# Editing a minibinder against a phage minor tail protein

The target is a minor tail protein from unclassified Caudoviricetes, or possibly one domain of it.

Target sequence: MRQYARGYLAFCVKVGSHFKELLEEKGALREYNAETGADLGYLEAGSYGNQELFITTYCESAEPLEPKPVDVADFTEERMAVWRGQIQRFLRQAEIPPVNAIGFRIIADLDN

Starting binder: MDAALRLIIRSLIEQYREEGDPTALLEAAASAFRRLGIDAEVGRDEDGEPVFILRYDGRWYDLRELADELEREEREAS

Computed backbone of the complex, before any changes:
């Protein structure tokens, strides 16, 4: 049976899902953001039992009540380079290995 | 084509090649492109397979045509 899919556009990297506790409960992202002025977040997406975990800089809101259009021209090369550097530094400091390359990804979330 | 747009389309193509049933991915992609102000649709071909199309430079492209366009641009840039 096919489920509803929600779409996110994110600038992100995939990491092992077991790092969720470090990011959420131990406040590693909160501490990093406070230290550096970054606005890193995380996103869990996928089906029940097969969740994937992403560390994000840009992540569009998935809330349908107030969608805001985003201009692709706002994704300048300078901004993307800043986002890449922020994620790279965080991964290094938190000792989290990336699963894939840092960049834009369309994330389909099957569990609404 | 805008550099960010190229990267987003390239990521979609790579994700599409990995999916056995890409319907959810393509619908998510159409939603994402529409939020960027870019016309995008998911339809079905005569065999019932999902088809993603995107409007760029006054023309509609499917994923194969987008991949060809990105490859052509890369050769000319080198």
């Amino acid at each position: 049976m096919r489920q509803y899919a929600r779409g996110y556009l994110a600038f992100c990297v995939k990491v092992g899902s077991h790092f969720k506790e470090l990011l959420e409960e131990k406040g590693a992202l909160r501490e990093y953001n406070a230290e550096t002025g970054a606005d890193l977040g995380y996103l869990e997406a996928g089906s029940y039992g097969n969740q994937e975990l992403f560390i994000t800089t840009y992540c569009e809101s998935a809330e349908p009540l107030e969608p805001k259009p985003v201009d692709v021209a706002d994704f300048t090369e300078e901004r993307m380079a800043v986002w890449r550097g922020q994620i790279q530094r965080f991964l290094r400091q938190a000792e989290i290995p990336p699963v894939n390359a840092i960049g834009f990804r369309i994330i389909a979330d099957l569990d609404n | 084509m805008d550099a960010a747009l190229r990267l987003i389309i390239r990521s979609l193509i790579e994700q599409y090649r990995e999916e056995g049933d890409p319907t959810a991915l393509l619908e998510a992609a159409a939603s994402a492109f529409r939020r960027l102000g870019i016309d995008a649709e998911v339809g079905r071909d005569e065999d019932g397979e999902p088809v993603f199309i995107l409007r760029y430079d006054g023309r509609w492209y499917d994923l194969r045509e987008l991949a060809d366009e990105l490859e052509r641009e890369e050769r000319e840039a080198s």

All structures and binding effects described here are computed, and none is measured.

## T23W

The first mutant puts tryptophan at position 23, in the binder's second helix, and ranks about the same as the starting design. Neither the threonine nor the much larger ring keeps a steady contact with the target, so the extra bulk seems to have nothing to work with. The starting design remains the parent, the design on which the next edit is made.

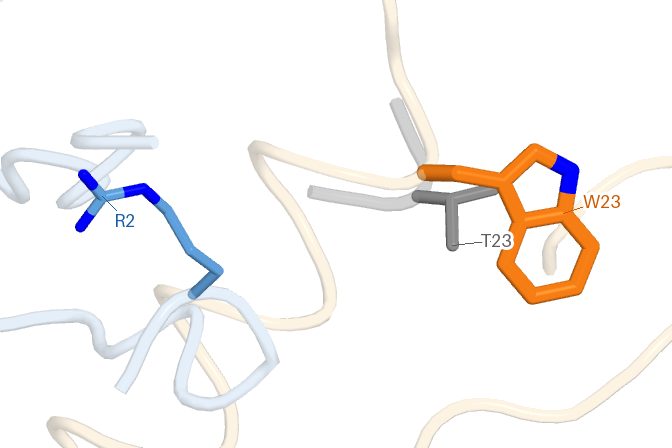
T23W and target R2, with the old side chain in gray, the new one in orange and the target in blue. The close-ups each come from a single predicted structure, whose polar contacts are dashed; the text follows the consensus of the predictions, so the two can differ.

## L25V

Shortening L25, also in helix 2, to valine has a negative predicted effect. The leucine only grazes I106 and A108 on a target strand, and valine has no steady contact at all. Even that light touch may be useful, or the β-branched valine may suit the helix less well. Leucine stays.

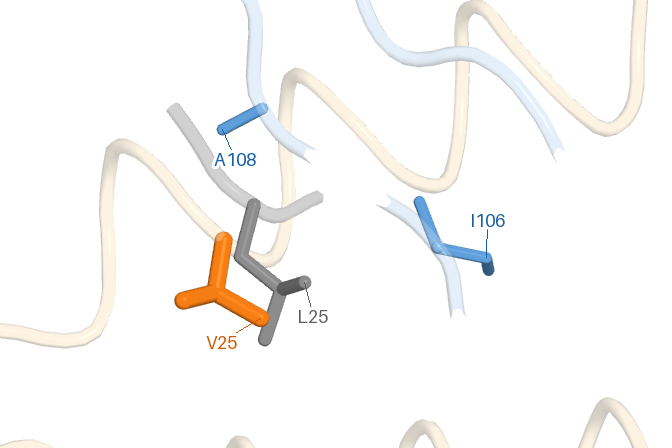
L25V beside target I106 and A108.

## L36V

The same substitution farther along helix 2 ranks worse than the parent. L36 lies against a hydrophobic patch formed by target L9, V70 and F75, of which valine reaches only L9. Binder I38 picks up target V72, but that apparently does not make up for the lost reach. The edit is dropped.

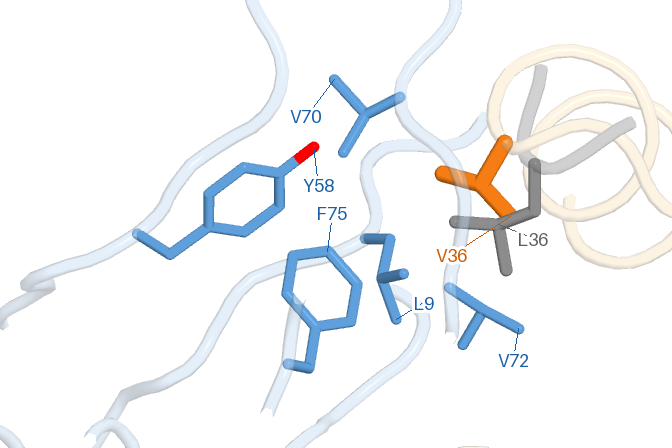
L36V with target L9, Y58, V70, V72 and F75.

## F33R

Replacing F33 in helix 2 with arginine ranks far worse, and the edit is discarded. The phenylalanine only brushes target I106, yet without it no reliable binding pose emerges. So small a contact hardly explains the result. The ring may support the binder's own hydrophobic core, where a charge would be hard to accommodate.

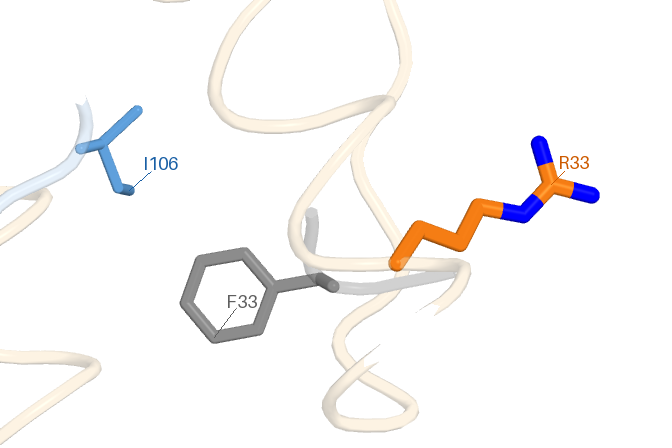
F33R laid onto the parent's pose, near target I106.

## S11A

In helix 1, S11A leaves the ranking essentially unchanged. Serine hydrogen-bonds to the backbone of target F104, whereas alanine, with no hydroxyl, just skims that residue. Binder A3 also loses touch with target E77. The hydrogen bond appears dispensable, perhaps because it gains little over bonding to water. With no advantage to alanine, the parent keeps S11.

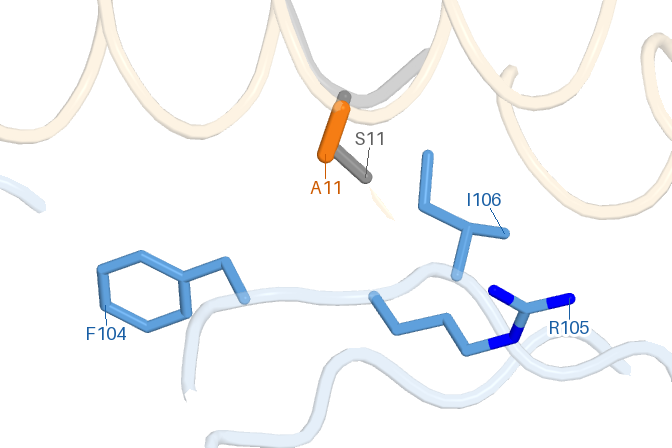
S11A alongside target F104, R105 and I106.

## A3V

A valine at position 3, near the start of helix 1, ranks better. Both alanine and valine rest against E77 on a target helix, so no new partner accounts for the gain. The larger side chain may simply cover more of the nonpolar stem of that glutamate. This mutant becomes the parent.

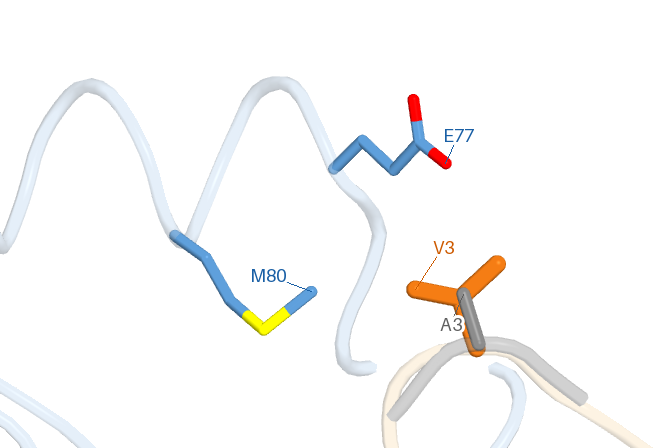
A3V next to target E77 and M80.

## L12F

For L12F, in helix 1, the predicted effect is negative. Phenylalanine sits against target I106 just as leucine does, and the contacts alone do not explain the difference. A rigid, flat ring may fit the available space less comfortably than leucine's branched tip. L12 is retained.

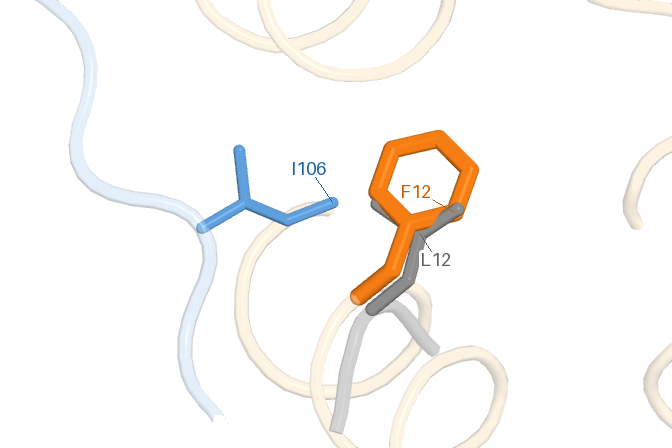
L12F against target I106.

## R35E

Reversing the charge at position 35, in helix 2, makes no appreciable difference to the ranking. Arginine forms a salt bridge with target E60 and lies along P64 and P67, while its backbone hydrogen-bonds to that of V70. Glutamate instead settles against A62 and P64 in the target's loop.

The salt bridge looks important but seems to contribute little overall, as is common for charge pairs exposed to water. The parent keeps its arginine.

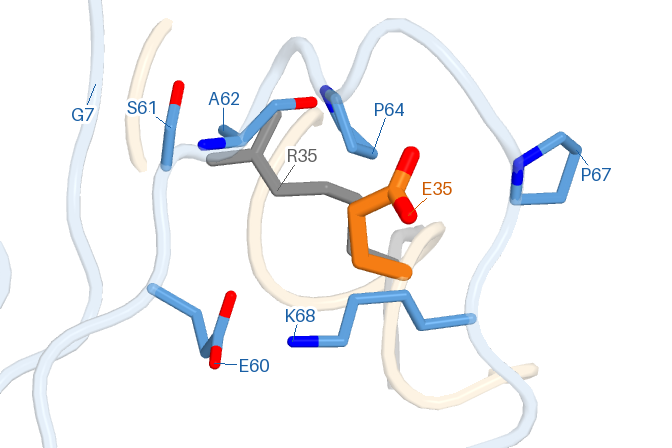
R35E with target G7, E60, S61, A62, P64, P67 and K68.

## A32G

Removing the methyl group of A32, in helix 2, gives a mutant that ranks worse. Alanine lightly touches target L9, and glycine makes only glancing contact with A62 and I106. Helix 1 also shifts its contacts: binder V3 meets target M80, A4 and L7 meet F104, and S11 loses its hydrogen bond. Glycine probably leaves space unfilled and makes the helix more flexible. It is not kept.

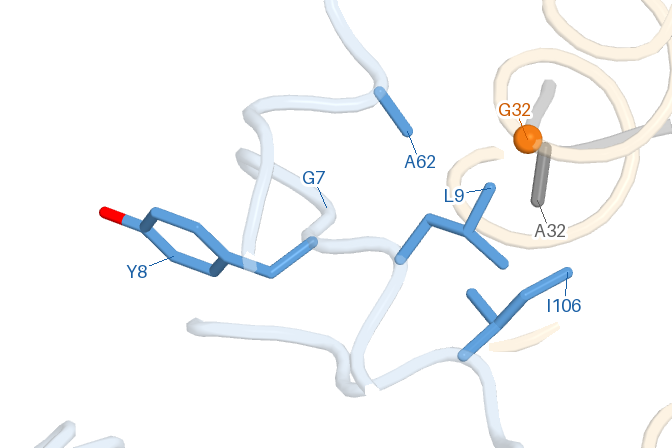
A32G among target G7, Y8, L9, A62 and I106.

## L5Q

With glutamine in place of L5 in helix 1, the design ranks far worse. Leucine has only a faint contact with target V72, but the mutant cannot be placed on the target with confidence. The size of the loss suggests a role beyond that contact, perhaps in hydrophobic packing within the binder, which a polar amide would serve poorly. The parent stands.

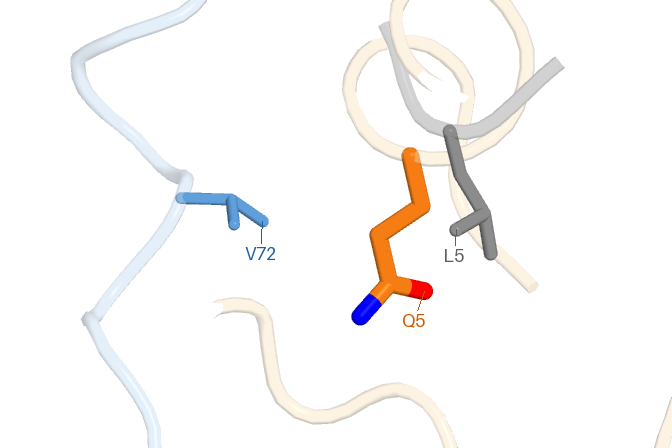
L5Q near target V72.

## A32V

Back at position 32, valine has a positive predicted effect. Where alanine just reaches target L9, valine nestles against both L9 and I106, bridging hydrophobic residues on separate strands. Binder L5 now sits firmly on V72 and I8 reaches I106, although A4 leaves M80.

Glycine, alanine and valine rank in order of size, which suggests a small hydrophobic hollow that benefits from being filled. The design carrying A3V and A32V becomes the parent.

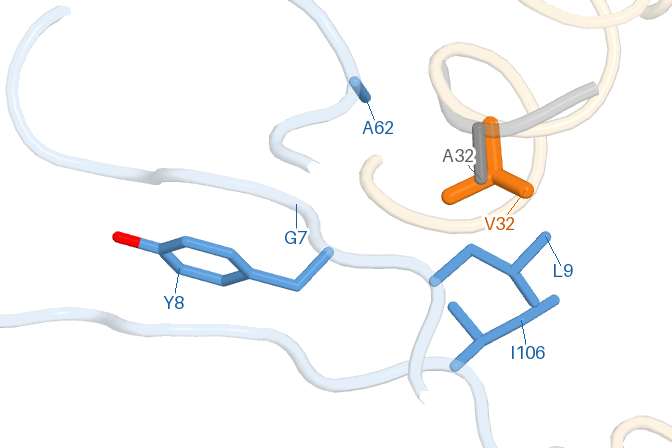
A32V among target G7, Y8, L9, A62 and I106.

## L5Y

Tyrosine at position 5 ranks worse than the new parent. It leans on target V72 as leucine does, so no partner is lost. Taken with the glutamine mutant, this suggests that a large ring can partly stand in for leucine, but that the site prefers a fully nonpolar, aliphatic shape. L5 remains.

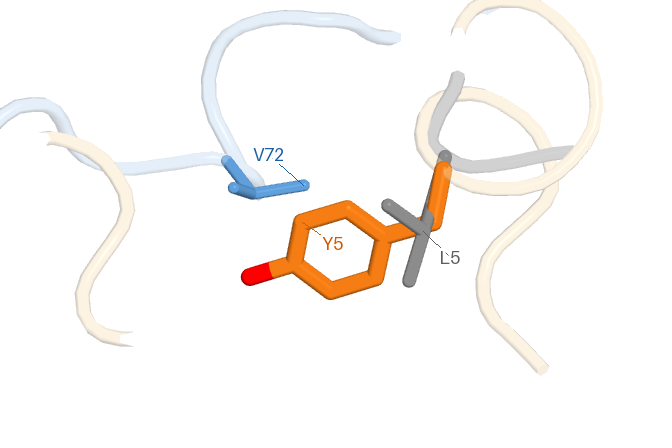
L5Y against target V72.

## L36Y

The L36Y mutant ranks level with the parent. Leucine here contacts target L9 and V70. Tyrosine keeps both, extends to D71, V72 and F75, and hydrogen-bonds to Y58. Meanwhile, binder D2 and L5 lose V72, and L25 loses I106.

The gains and losses may cancel. Position 36 seems to tolerate a larger side chain more readily than a shorter one like valine, but tyrosine is not carried forward.

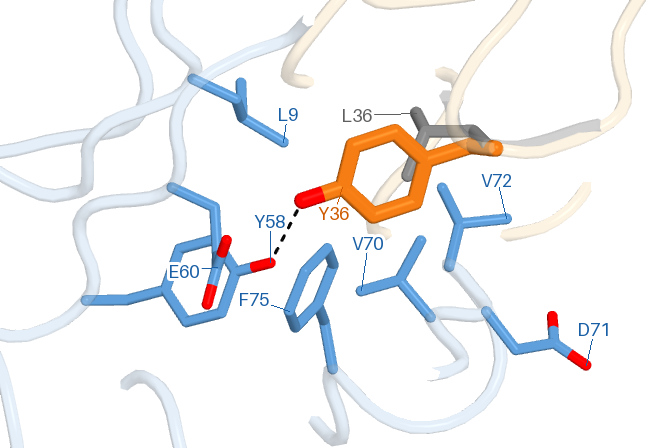
L36Y with target L9, Y58, E60, V70, D71, V72 and F75.

## I8E

Putting glutamate at position 8 in helix 1 has a strongly negative predicted effect. Isoleucine sits among target L9, F104 and I106, in the hydrophobic middle of the interface, and the mutant has no dependable pose. Burying a carboxylate there would probably strip it of water without offering a charged partner. The edit is rejected.

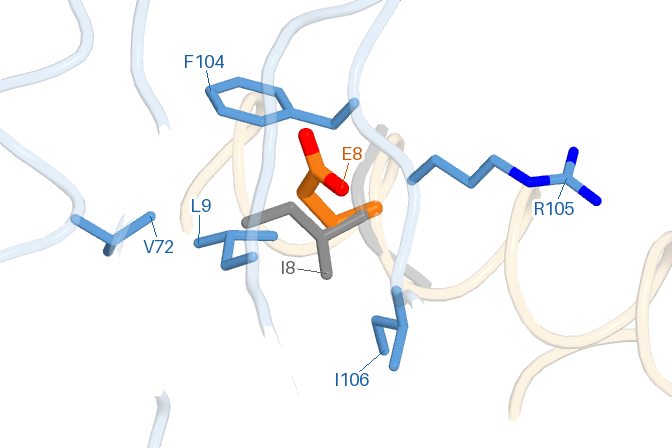
I8E laid onto the parent's pose, with target L9, V72, F104, R105 and I106.

## I8A

Alanine at the same position also ranks far worse. Of isoleucine's contacts, only a trace of the one with I106 survives. Binder L7 gains target F104 and V32 gains G7 and Y8, while L5 loses V72 and R35 loses P64.

Since alanine is uncharged, avoiding charge is evidently not enough. The site seems to need hydrophobic bulk, and I8 stays.

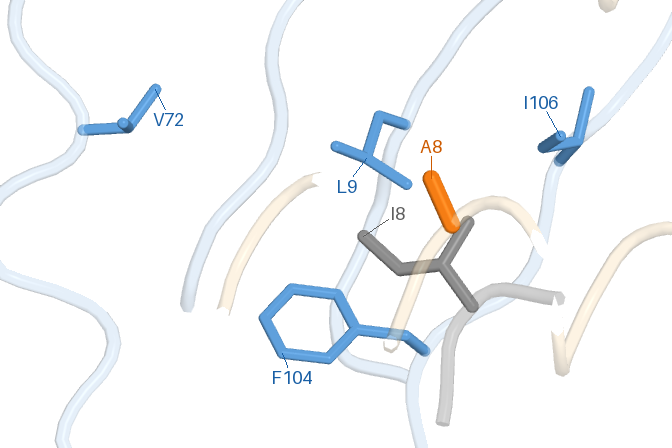
I8A with target L9, V72, F104 and I106.

## L25W

Enlarging L25 to tryptophan ranks far worse. In this parent the leucine rests on target I106, whereas tryptophan lies on A108. Binder E18 gains a salt bridge with R105 and V32 meets G7 and Y8, but L5 comes off V72 and R35 off P64.

These distant changes suggest that the ring shifts how the binder sits. With the smaller valine also unfavorable, leucine looks well sized and is kept.

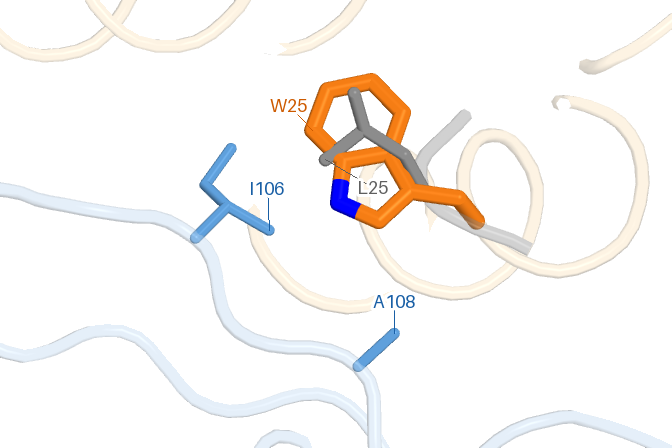
L25W beside target I106 and A108.

## Q15N

Trimming Q15 in helix 1 to asparagine has a neutral predicted effect. Glutamine lies along target R105 and hydrogen-bonds to the backbone of I106, while the shorter amide barely reaches either. Binder A4 regains M80, and F33 takes up contact with I106 as L12 loses it. The hydrogen bond appears replaceable, or the rearrangement compensates for it. The parent is unchanged.

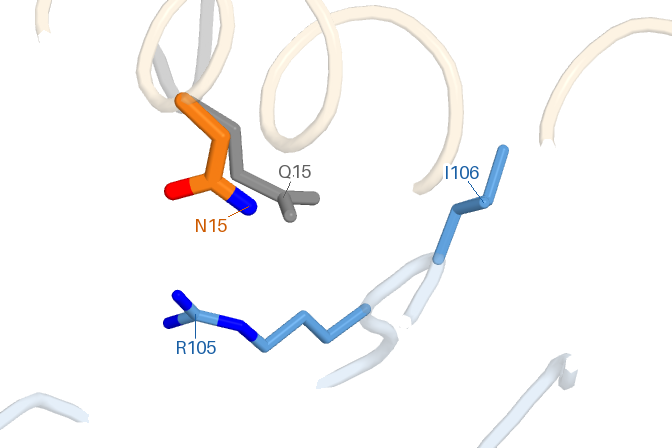
Q15N next to target R105 and I106.

## Q15E

Glutamate at position 15 ranks worse. It stays against target R105 and forms a salt bridge with it, but cannot donate glutamine's hydrogen bond to the I106 backbone. Binder L12 and L25 both lose I106, while F33 gains it.

Asparagine also gives up that bond without a penalty, so the charge is the likelier problem. A carboxylate may be costly to shield from water here, or may pull the neighboring packing out of place. Q15 is retained.

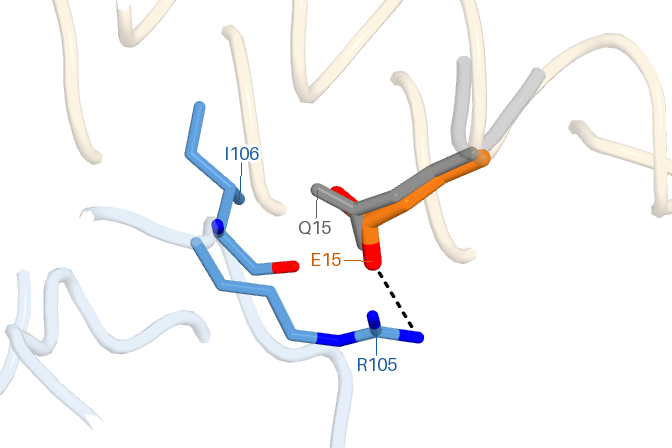
Q15E next to target R105 and I106.

## The final design

The best design overall carries A3V and A32V. It ranks far better than the start, and its interface is predicted with confidence.

Final binder: MDVALRLIIRSLIEQYREEGDPTALLEAAASVFRRLGIDAEVGRDEDGEPVFILRYDGRWYDLRELADELEREEREAS

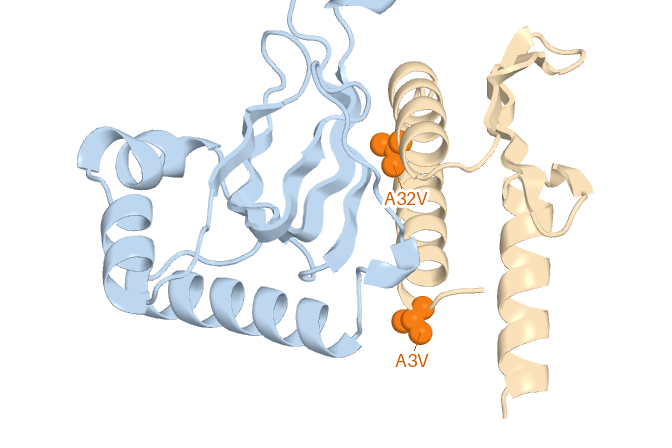
The final complex, with the target in pale blue, the binder in pale orange and the edited side chains, V3 and V32, as orange spheres.

## What this target wants

The predictions favor closely fitted aliphatic side chains over the target's hydrophobic strand residues L9, F104 and I106. Binder position 8 needs bulk like isoleucine's, and position 32 does best with valine among the residues tried. Leucine suits positions 12 and 25 against I106, and position 5 against V72. Position 36 needs enough length to span L9 and V70, which leucine or tyrosine supplies. Valine is preferred to alanine at position 3, though it has no steady target contact in the final model, and F33 is worth keeping, possibly for the binder's own fold.

Polar contacts are more negotiable. The hydrogen bonds of S11 and Q15 and the salt bridge of R35 can each be given up with little predicted change, although position 15 favors a neutral amide over an acid.

The predictions argue against charged or polar replacements at 5, 8 and 33, against shrinking 8, 25, 32 or 36, and against aromatic rings at 5, 12 and 25. New salt bridges and extra contacts do not reliably improve the ranking, especially when existing hydrophobic packing is lost along the way.